# Tuning a minibinder against glutaredoxin-3

The target is bacterial glutaredoxin-3, a small protein from a family that carries out thiol-disulfide exchange.

Target sequence: MARDVTVYTTSTCPHCSHVKEFLSQKGVRFKEFNVADDERARDEMVRKTGRMAVPTIIVDGHVVVGFNRSELEKLLMQ

The starting design is a helical minibinder of 92 residues.

Starting sequence: SSIREAEYYLFMADVVMSKIEKVERLLKRGGDKDLKEAKKIIKEVKKEIKDVMKGLELPAVKNYVRRNPVDQGKYLAFKRTLKEKQKILELA

Predicted starting complex, target first:
Amino acid sequence: MARDVTVYTTSTCPHCSHVKEFLSQKGVRFKEFNVADDERARDEMVRKTGRMAVPTIIVDGHVVVGFNRSELEKLLMQ
Amino acid sequence: SSIREAEYYLFMADVVMSKIEKVERLLKRGGDKDLKEAKKIIKEVKKEIKDVMKGLELPAVKNYVRRNPVDQGKYLAFKRTLKEKQKILELA
């Protein structure tokens, strides 16, 4: 089954580029929302996660705040 | 709580920084649409940067940063950079 992966970013966030590079290297497709440009996505991120932080990744409904490589690998192996 | 308040202002500092970077890119390209968009974003940022700079001085934010060394470098860089950019935005 296709993975439902969403990444919330800003353009100035260094860890955001690391997450995108990691996901790309794993061949994982994802939707990206820039929460500085997209206030609706910003509000949705807060609604879904209760957090105001980037990067924030949602993998099939599971929330990862920040670039936690080991947690992302575990979720992607499910 | 003080954690949510600190998280909010550090996040909004990042948002404002990202908007300023976009303005800089638009001004570098210099097309008519780019300049119009940059002017719109500058209006938004002028208000937001004041609120963020004030928020970064709150005791709750300072206490959070003191207890969380990972965020200290980012916090100081935000304060320095936003102060500089605020001055530049005055000239726009």

The site is built mainly from three target loops: Thr10 to Cys13, Val35 to Asp37, and Gly50 to Val54, with helical residues such as Arg42 alongside. The binder lays its first helix across them.

All structures and outcomes here are computed rather than measured, so real binding may differ. Each variant is made by changing the current lead, the best binder so far, and is compared with it.

## 1. Positions 15 and 21

What happens when Val15 to Trp is paired with Glu21 to His, both in the first helix?

Predicted affinity is far lower. In the lead, Val15 rests against target Ala36, while Glu21 hydrogen-bonds to target Ser11 and lies against Thr12. The variant has no reliable placement on the target. The indole may be too bulky, but either change could be responsible.

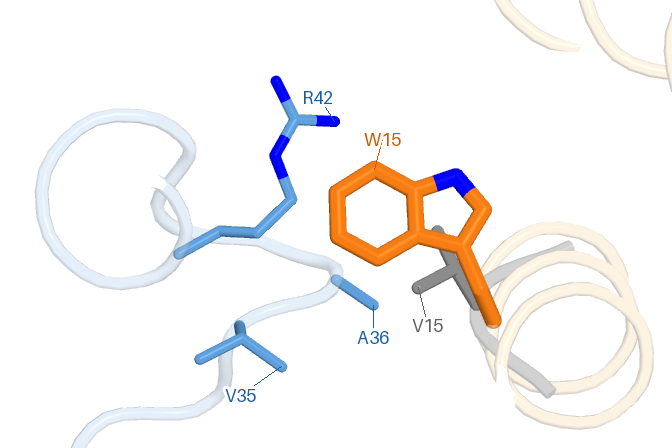
Val15 to Trp near target Val35, Ala36 and Arg42, with the old side chain gray, the new one orange and target residues blue. Throughout, dashed lines are the polar contacts of just the one model drawn; the text goes by what most predictions agree on, which may be fewer bonds.

## 2. Positions 18 and 72

How does the binder respond to Ser18 to Arg with Gln72 to Lys?

The predicted effect is strongly negative. Ser18 hydrogen-bonds to both the side chain and backbone of target Ser11, whereas Gln72, in the fourth helix, has no lasting contact. A much longer residue may not reproduce serine's close bonds in these surroundings, though no dependable complex emerges to check this.

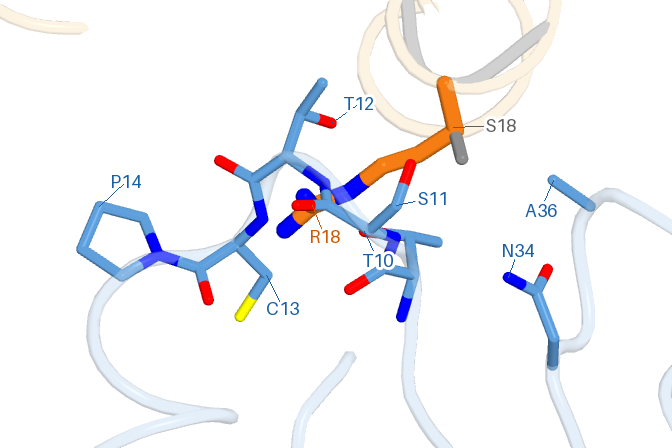
Ser18 to Arg in superimposed designs, near target Ser11, Thr12 and Ala36.

## 3. Positions 15 and 21

What about Val15 to Tyr, again with Glu21 to His?

Again, predicted affinity is much lower and the binding position is uncertain. A ring may crowd target Ala36 where valine fits. However, both aromatic variants also replace the Glu21 that bonds to target Ser11, so the histidine remains an equally possible cause.

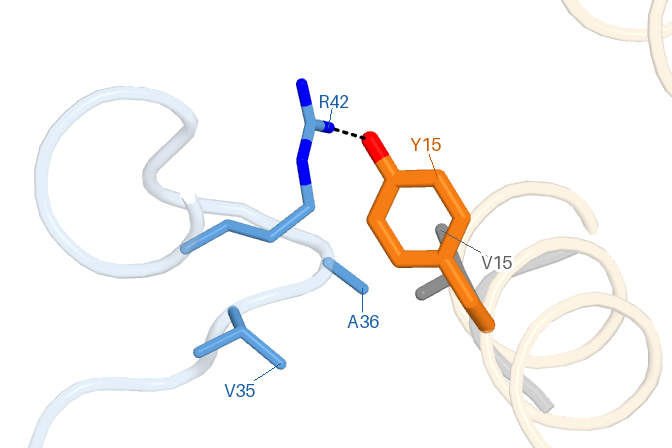
Val15 to Tyr beside target Val35, Ala36 and Arg42.

## 4. Positions 4, 7, 11 and 21

What follows from Arg4 to Lys, Glu7 to Lys, Phe11 to Met and Glu21 to Asp?

The predicted effect is heavily negative, with no convincing docked arrangement. In the lead, Arg4 bonds to the backbone of target Gly50, Glu7 forms a salt bridge with target Arg51, and Phe11 touches target Val35, Arg42, Met45, Met52 and Ala53. Lys7 would turn an attraction into a repulsion, a plausible contributor among the four changes.

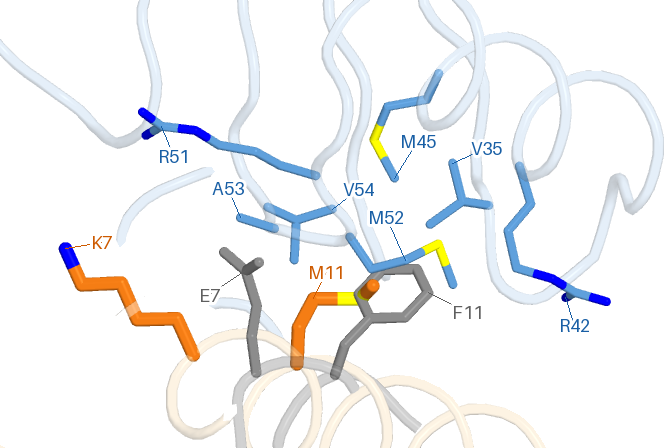
Phe11 to Met and Glu7 to Lys, with target Val35, Arg42, Met45, Arg51 and Met52.

## 5. Positions 11, 14, 21 and 25

How do Phe11 to Asn, Asp14 to Tyr, Glu21 to Gln and Arg25 to Ser fare together?

Predicted affinity is about the same, and the starting design stays the lead. Asn11 trades phenylalanine's broad hydrophobic contact for hydrogen bonds to the backbone of target Met52 and Val54. Asp14 bonds to target Thr10 and Thr12; Tyr14 instead lies along Thr12, Cys13 and Pro14, with a backbone hydrogen bond to Thr12.

Gln21 keeps the bond to target Ser11, and Ser25 gives up only a glancing contact there. Gains and losses seem to balance, and a ring at position 11 is evidently not essential.

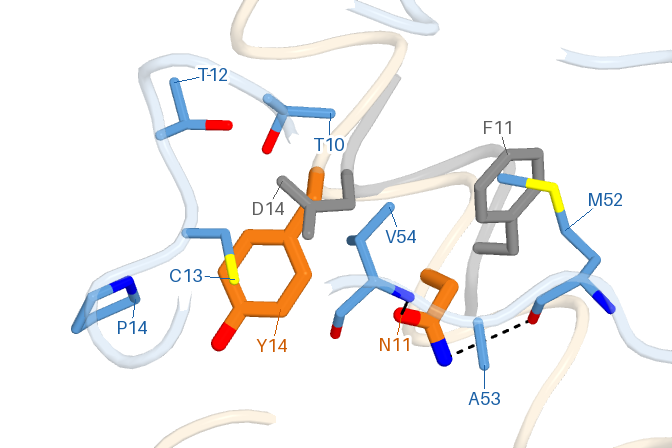
Phe11 to Asn and Asp14 to Tyr, with target Thr12, Pro14, Met52 and Val54.

## 6. Positions 8, 18, 19 and 41

What is the result of Tyr8 to Phe, Ser18 to Lys, Lys19 to Arg and Ile41 to Phe?

Predicted affinity ends up far lower, without a trustworthy complex. In the lead, Tyr8 leans on target Met52, and Lys19 touches target Ala36 near the like-charged Arg42. Ile41, in the second helix, makes no regular target contact. Losing Ser18's bonds and adding positive charge might hurt, but the contacts cannot single out a cause.

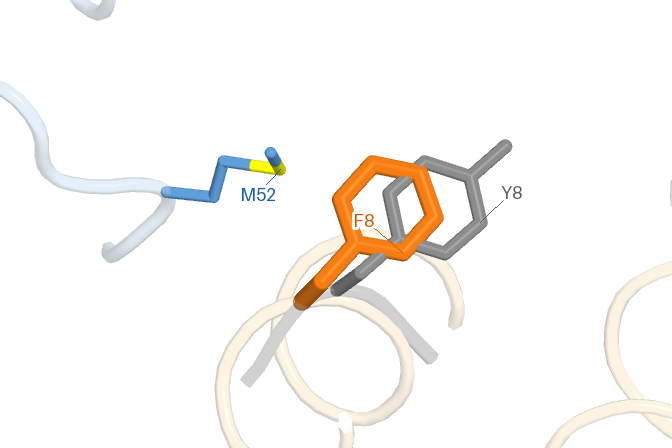
Tyr8 to Phe beside target Met52, with the designs superimposed.

## 7. Positions 4, 7, 14 and 18

Where do Arg4 to Glu, Glu7 to Gln, Asp14 to Glu and Ser18 to Arg leave the binder?

The predicted effect is sharply negative. The changes disturb polar links to target Gly50 and Arg51 at one end of the site and Thr10 to Thr12 at the other. The variant finds no clear position, so this counts against the combination without showing which member is at fault.

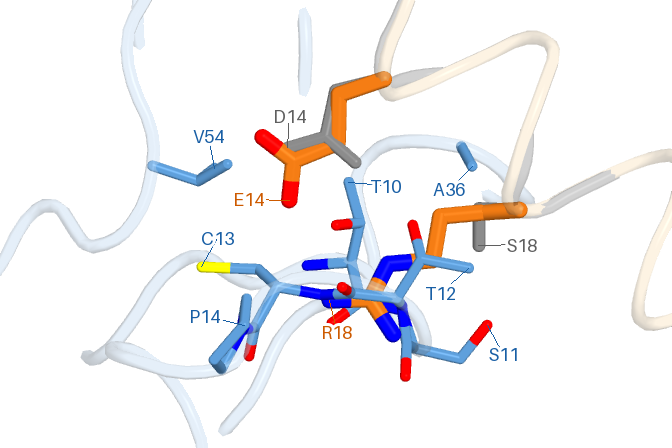
Asp14 to Glu and Ser18 to Arg in superimposed designs, near target Thr10, Ser11, Thr12 and Ala36.

## 8. Positions 7 and 8

What do Glu7 to Asp and Tyr8 to Lys do?

The predicted effect is roughly neutral, so neither is kept. The shorter Asp7 loses the salt bridge to target Arg51 and only grazes Met52. Lys8 still lies against that methionine, presumably using its hydrocarbon stem. New contacts may compensate: binder Ile3 reaches target Gly50 and Met52, and binder Phe11 reaches target Val54.

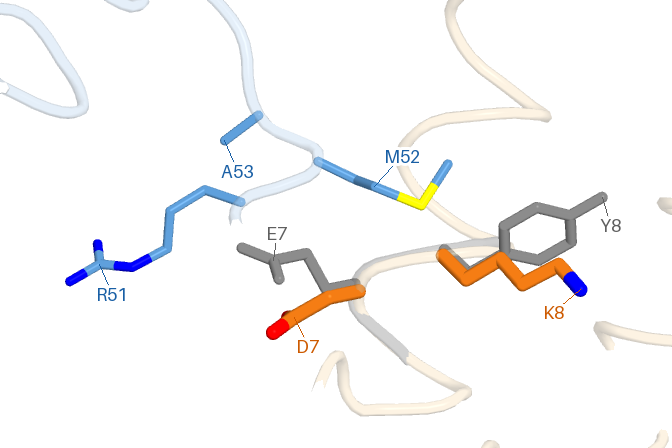
Glu7 to Asp and Tyr8 to Lys, with target Arg51, Met52 and Ala53.

## 9. Positions 7 and 19

And if Glu7 to Asp comes with Lys19 to Glu?

Predicted affinity is much lower, and no well-defined complex forms. Asp7 is tolerated alongside Lys8, so suspicion falls on Glu19 or on this pairing. An acid near target Arg42 ought to relieve the repulsion that Lys19 feels, so the known contacts do not explain the result.

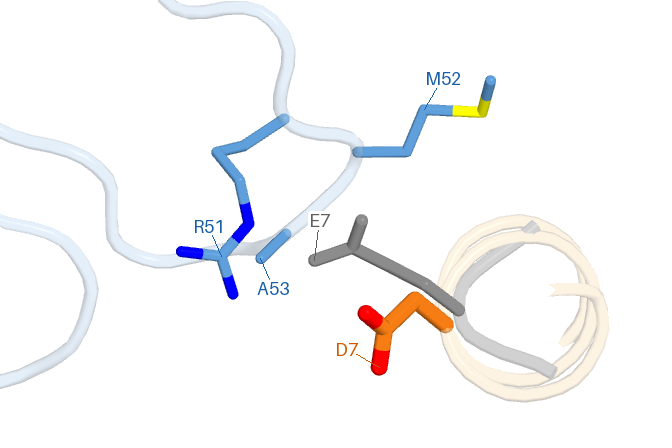
Glu7 to Asp in superimposed designs, near target Arg51, Met52 and Ala53.

## 10. Positions 7, 11, 14 and 18

What comes of Glu7 to Gln, Phe11 to Val, Asp14 to Glu and Ser18 to Arg?

The predicted effect is positive, and this variant becomes the current lead. The binder shifts on the target. Gln7 replaces the salt bridge to target Arg51 with a hydrogen bond and touches Ala53, while Val11 retains only Met52 from phenylalanine's partners. The longer Glu14 keeps aspartate's bonds to target Thr10 and Thr12 and adds bonds to the backbone of Ser11 and Thr12.

Arg18 bonds to target Ser11 and takes over the salt bridge to Asp37 from binder Lys22. Three of these changes also appear in variant 7, which has Glu4 and Phe11. The smaller valine may let the helix settle where the longer side chains fit, but keeping Arg4 could matter too.

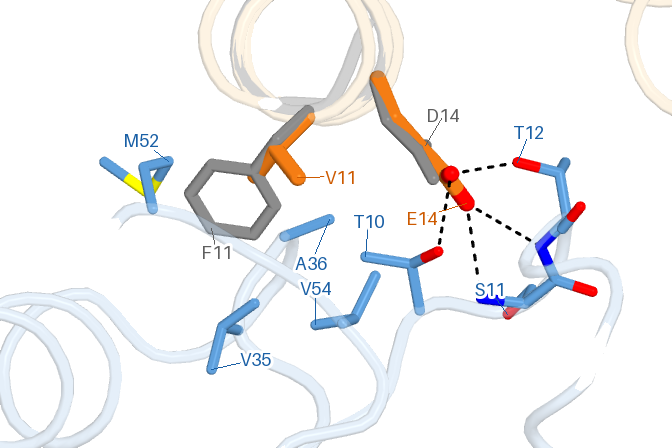
Asp14 to Glu and Phe11 to Val in superimposed designs, with target Thr10, Ser11, Thr12 and Met52.

## 11. Positions 69 and 70

What happens with Pro69 to Tyr and Val70 to Pro, in the loop after the third helix?

Predicted affinity is higher, and both changes pass into the current lead. Pro69 has no lasting target contact, but Tyr69 meets target Pro14, and Pro70 preserves valine's contact with that residue. Aromatic rings often stack well on proline, and the relocated proline may reshape the loop.

Binder Asn68 gains a hydrogen bond to target His15, Tyr8 a backbone-to-backbone bond with target Met52, and Val11 a contact with target Val54. These appear to outweigh the lost contacts of Glu14 with target Ala36 and Lys74 with target Thr12.

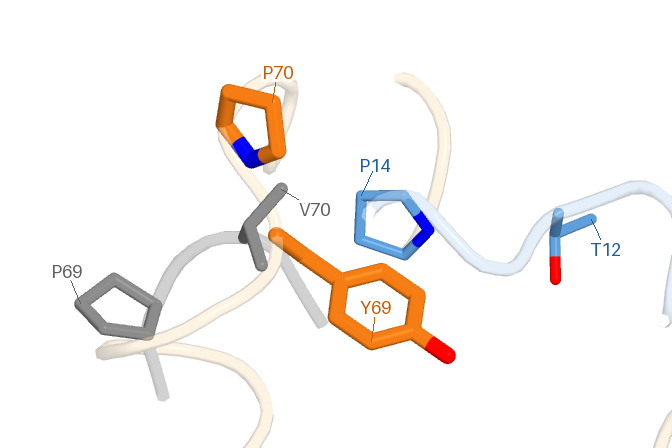
Val70 to Pro and Pro69 to Tyr beside target Thr12 and Pro14.

## 12. Positions 4, 8, 18 and 69

How does the lead take Arg4 to Ile, Tyr8 to Phe, Arg18 to Lys and Tyr69 to Phe?

The predicted effect is negative. Ile4 still touches target Arg51, without arginine's like charge, but Phe8 loses the backbone bond to target Met52. Lys18 keeps the salt bridge to target Asp37 yet misses Ser11, suggesting that arginine's broader head serves both better. Phe69 leaves target Pro14, and Gln7's bond to target Arg51 disappears. These losses probably add up.

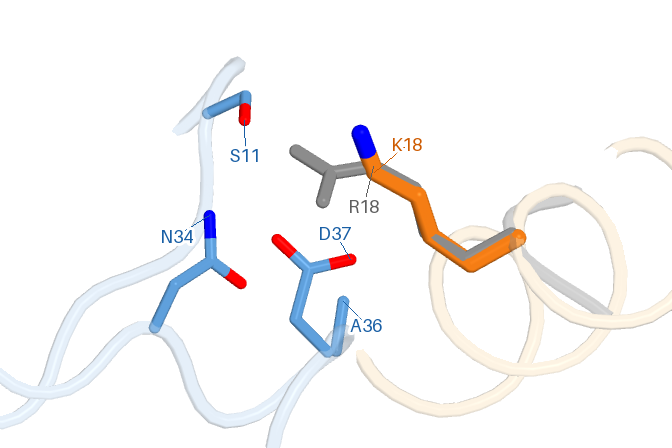
Arg18 to Lys, with target Ser11, Asn34, Ala36 and Asp37.

## 13. Positions 12, 15, 18 and 69

What about Met12 to Leu, Val15 to Glu, Arg18 to Lys and Tyr69 to Phe?

Predicted affinity is far lower, with no reliable binding position. Lys18 and Phe69 still allow a complex in the previous variant, and Met12 only brushes target Met52. That points tentatively to Glu15, which puts a charge near acidic target Asp37, where valine nestles against Ala36 and Arg42.

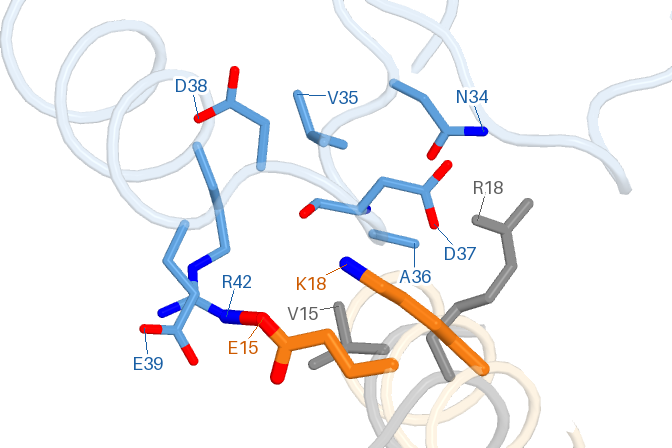
Arg18 to Lys and Val15 to Glu, near target Ala36, Asp37, Glu39 and Arg42.

## 14. Positions 29 and 71

What is the effect of Arg29 to Lys with Asp71 to Asn?

Predicted affinity is essentially unchanged, and the lead stands. Position 29 lies in the first helix and position 71 in the loop beside Pro70. Neither holds a steady target contact before or after, which likely explains the indifference.

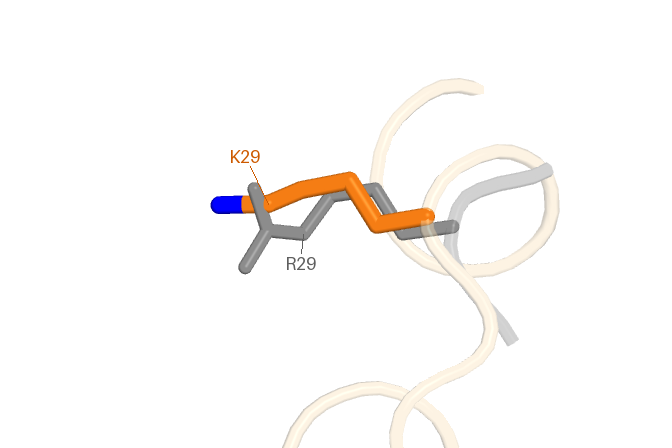
Arg29 to Lys, with no target residue near enough to draw.

## 15. Positions 7, 15, 18 and 64

How do Gln7 to Lys, Val15 to Lys, Arg18 to Tyr and Tyr64 to Glu play out?

The predicted effect is strongly negative. The binder sits differently, and none of the four new residues keeps hold of the target. Lys7 and Lys15 would bring positive charge toward target Arg51 and Arg42, and Tyr18 cannot form a salt bridge with target Asp37. Tyr64, in the third helix, has only a faint contact with target His15 to lose.

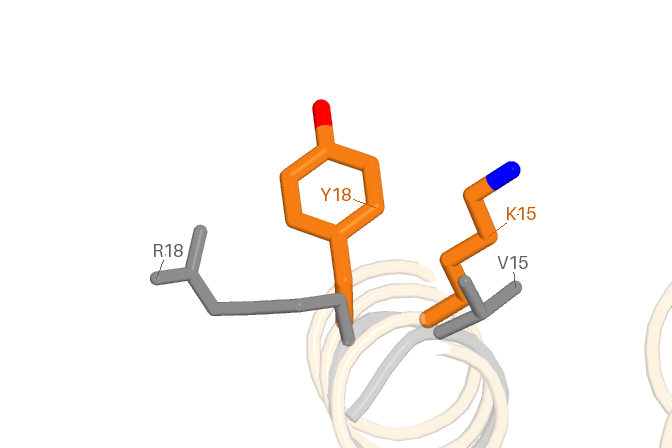
Val15 to Lys and Arg18 to Tyr in superimposed designs, with no target residue near enough to draw.

## 16. Positions 4, 8, 14 and 18

What results from Arg4 to Trp, Tyr8 to Asn, Glu14 to Gln and Arg18 to Gln?

Predicted affinity is much lower. Trp4 extends from target Arg51 to Ala53 and Val65, but Asn8 loses the backbone bond to target Met52. Gln14 retains just the bond to the target Thr12 side chain from glutamate's network. Gln18 loses both the bond to target Ser11 and the salt bridge to Asp37. The extra packing apparently cannot replace these polar links.

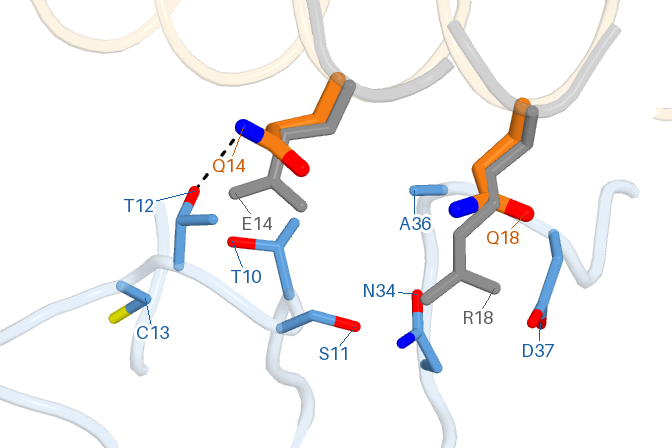
Glu14 to Gln and Arg18 to Gln, with target Thr10, Ser11, Thr12 and Asp37.

## 17. Positions 11 and 68

What do Val11 to Ala and Asn68 to Gln bring?

The predicted effect is large and negative. Ala11 touches target Met52 but no longer reaches Val54, perhaps leaving a gap. Gln68, in the third helix, keeps the hydrogen bond to target His15 but loses asparagine's close packing. Either could matter, and the drop is larger than these modest losses suggest.

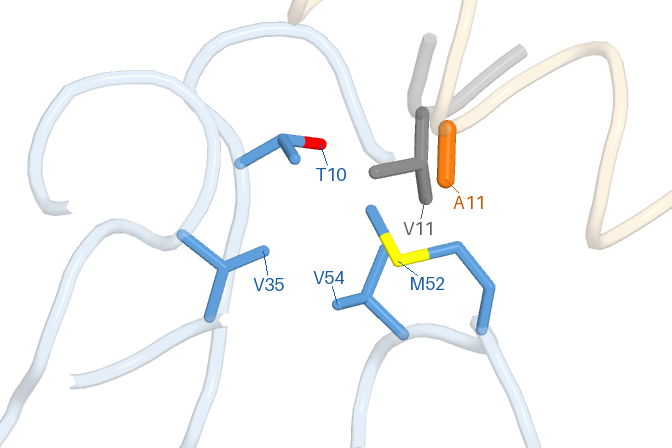
Val11 to Ala, with target Thr10, Val35, Met52 and Val54.

## What the target wants from a binder

The best design is variant 11, with far higher predicted affinity than the start. It carries Glu7 to Gln, Phe11 to Val, Asp14 to Glu, Ser18 to Arg, Pro69 to Tyr and Val70 to Pro.

Final sequence: SSIREAQYYLVMAEVVMRKIEKVERLLKRGGDKDLKEAKKIIKEVKKEIKDVMKGLELPAVKNYVRRNYPDQGKYLAFKRTLKEKQKILELA

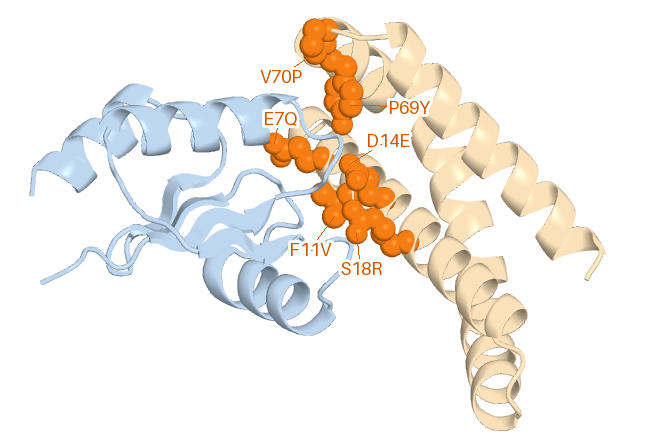
The final complex, with the target pale blue, the binder pale orange and side chains that differ from the start as orange spheres.

The predictions favor a polar anchor in the first helix: Glu14 accepting hydrogen bonds from the target's Thr10 to Thr12 loop, and Arg18 linking target Ser11 and Asp37. Compact hydrophobic residues accompany it, with Val11 against target Met52 and Val54, and Val15 against target Ala36 and Arg42. Arg18 pays off only in variants that also have Val11 and Glu14, so these are best treated as a set.

At the edges, the predictions favor Gln7 bonding to target Arg51 and Tyr8 lying on target Met52. A second patch uses Asn68 on target His15, with Tyr69 and Pro70 on target Pro14.

They disfavor variants with an aromatic or charged residue at 15, lysine at 7, alanine at 11, or weakened polar links at 14 and 18. Every change is tested alongside others, so these preferences remain inferences from combinations.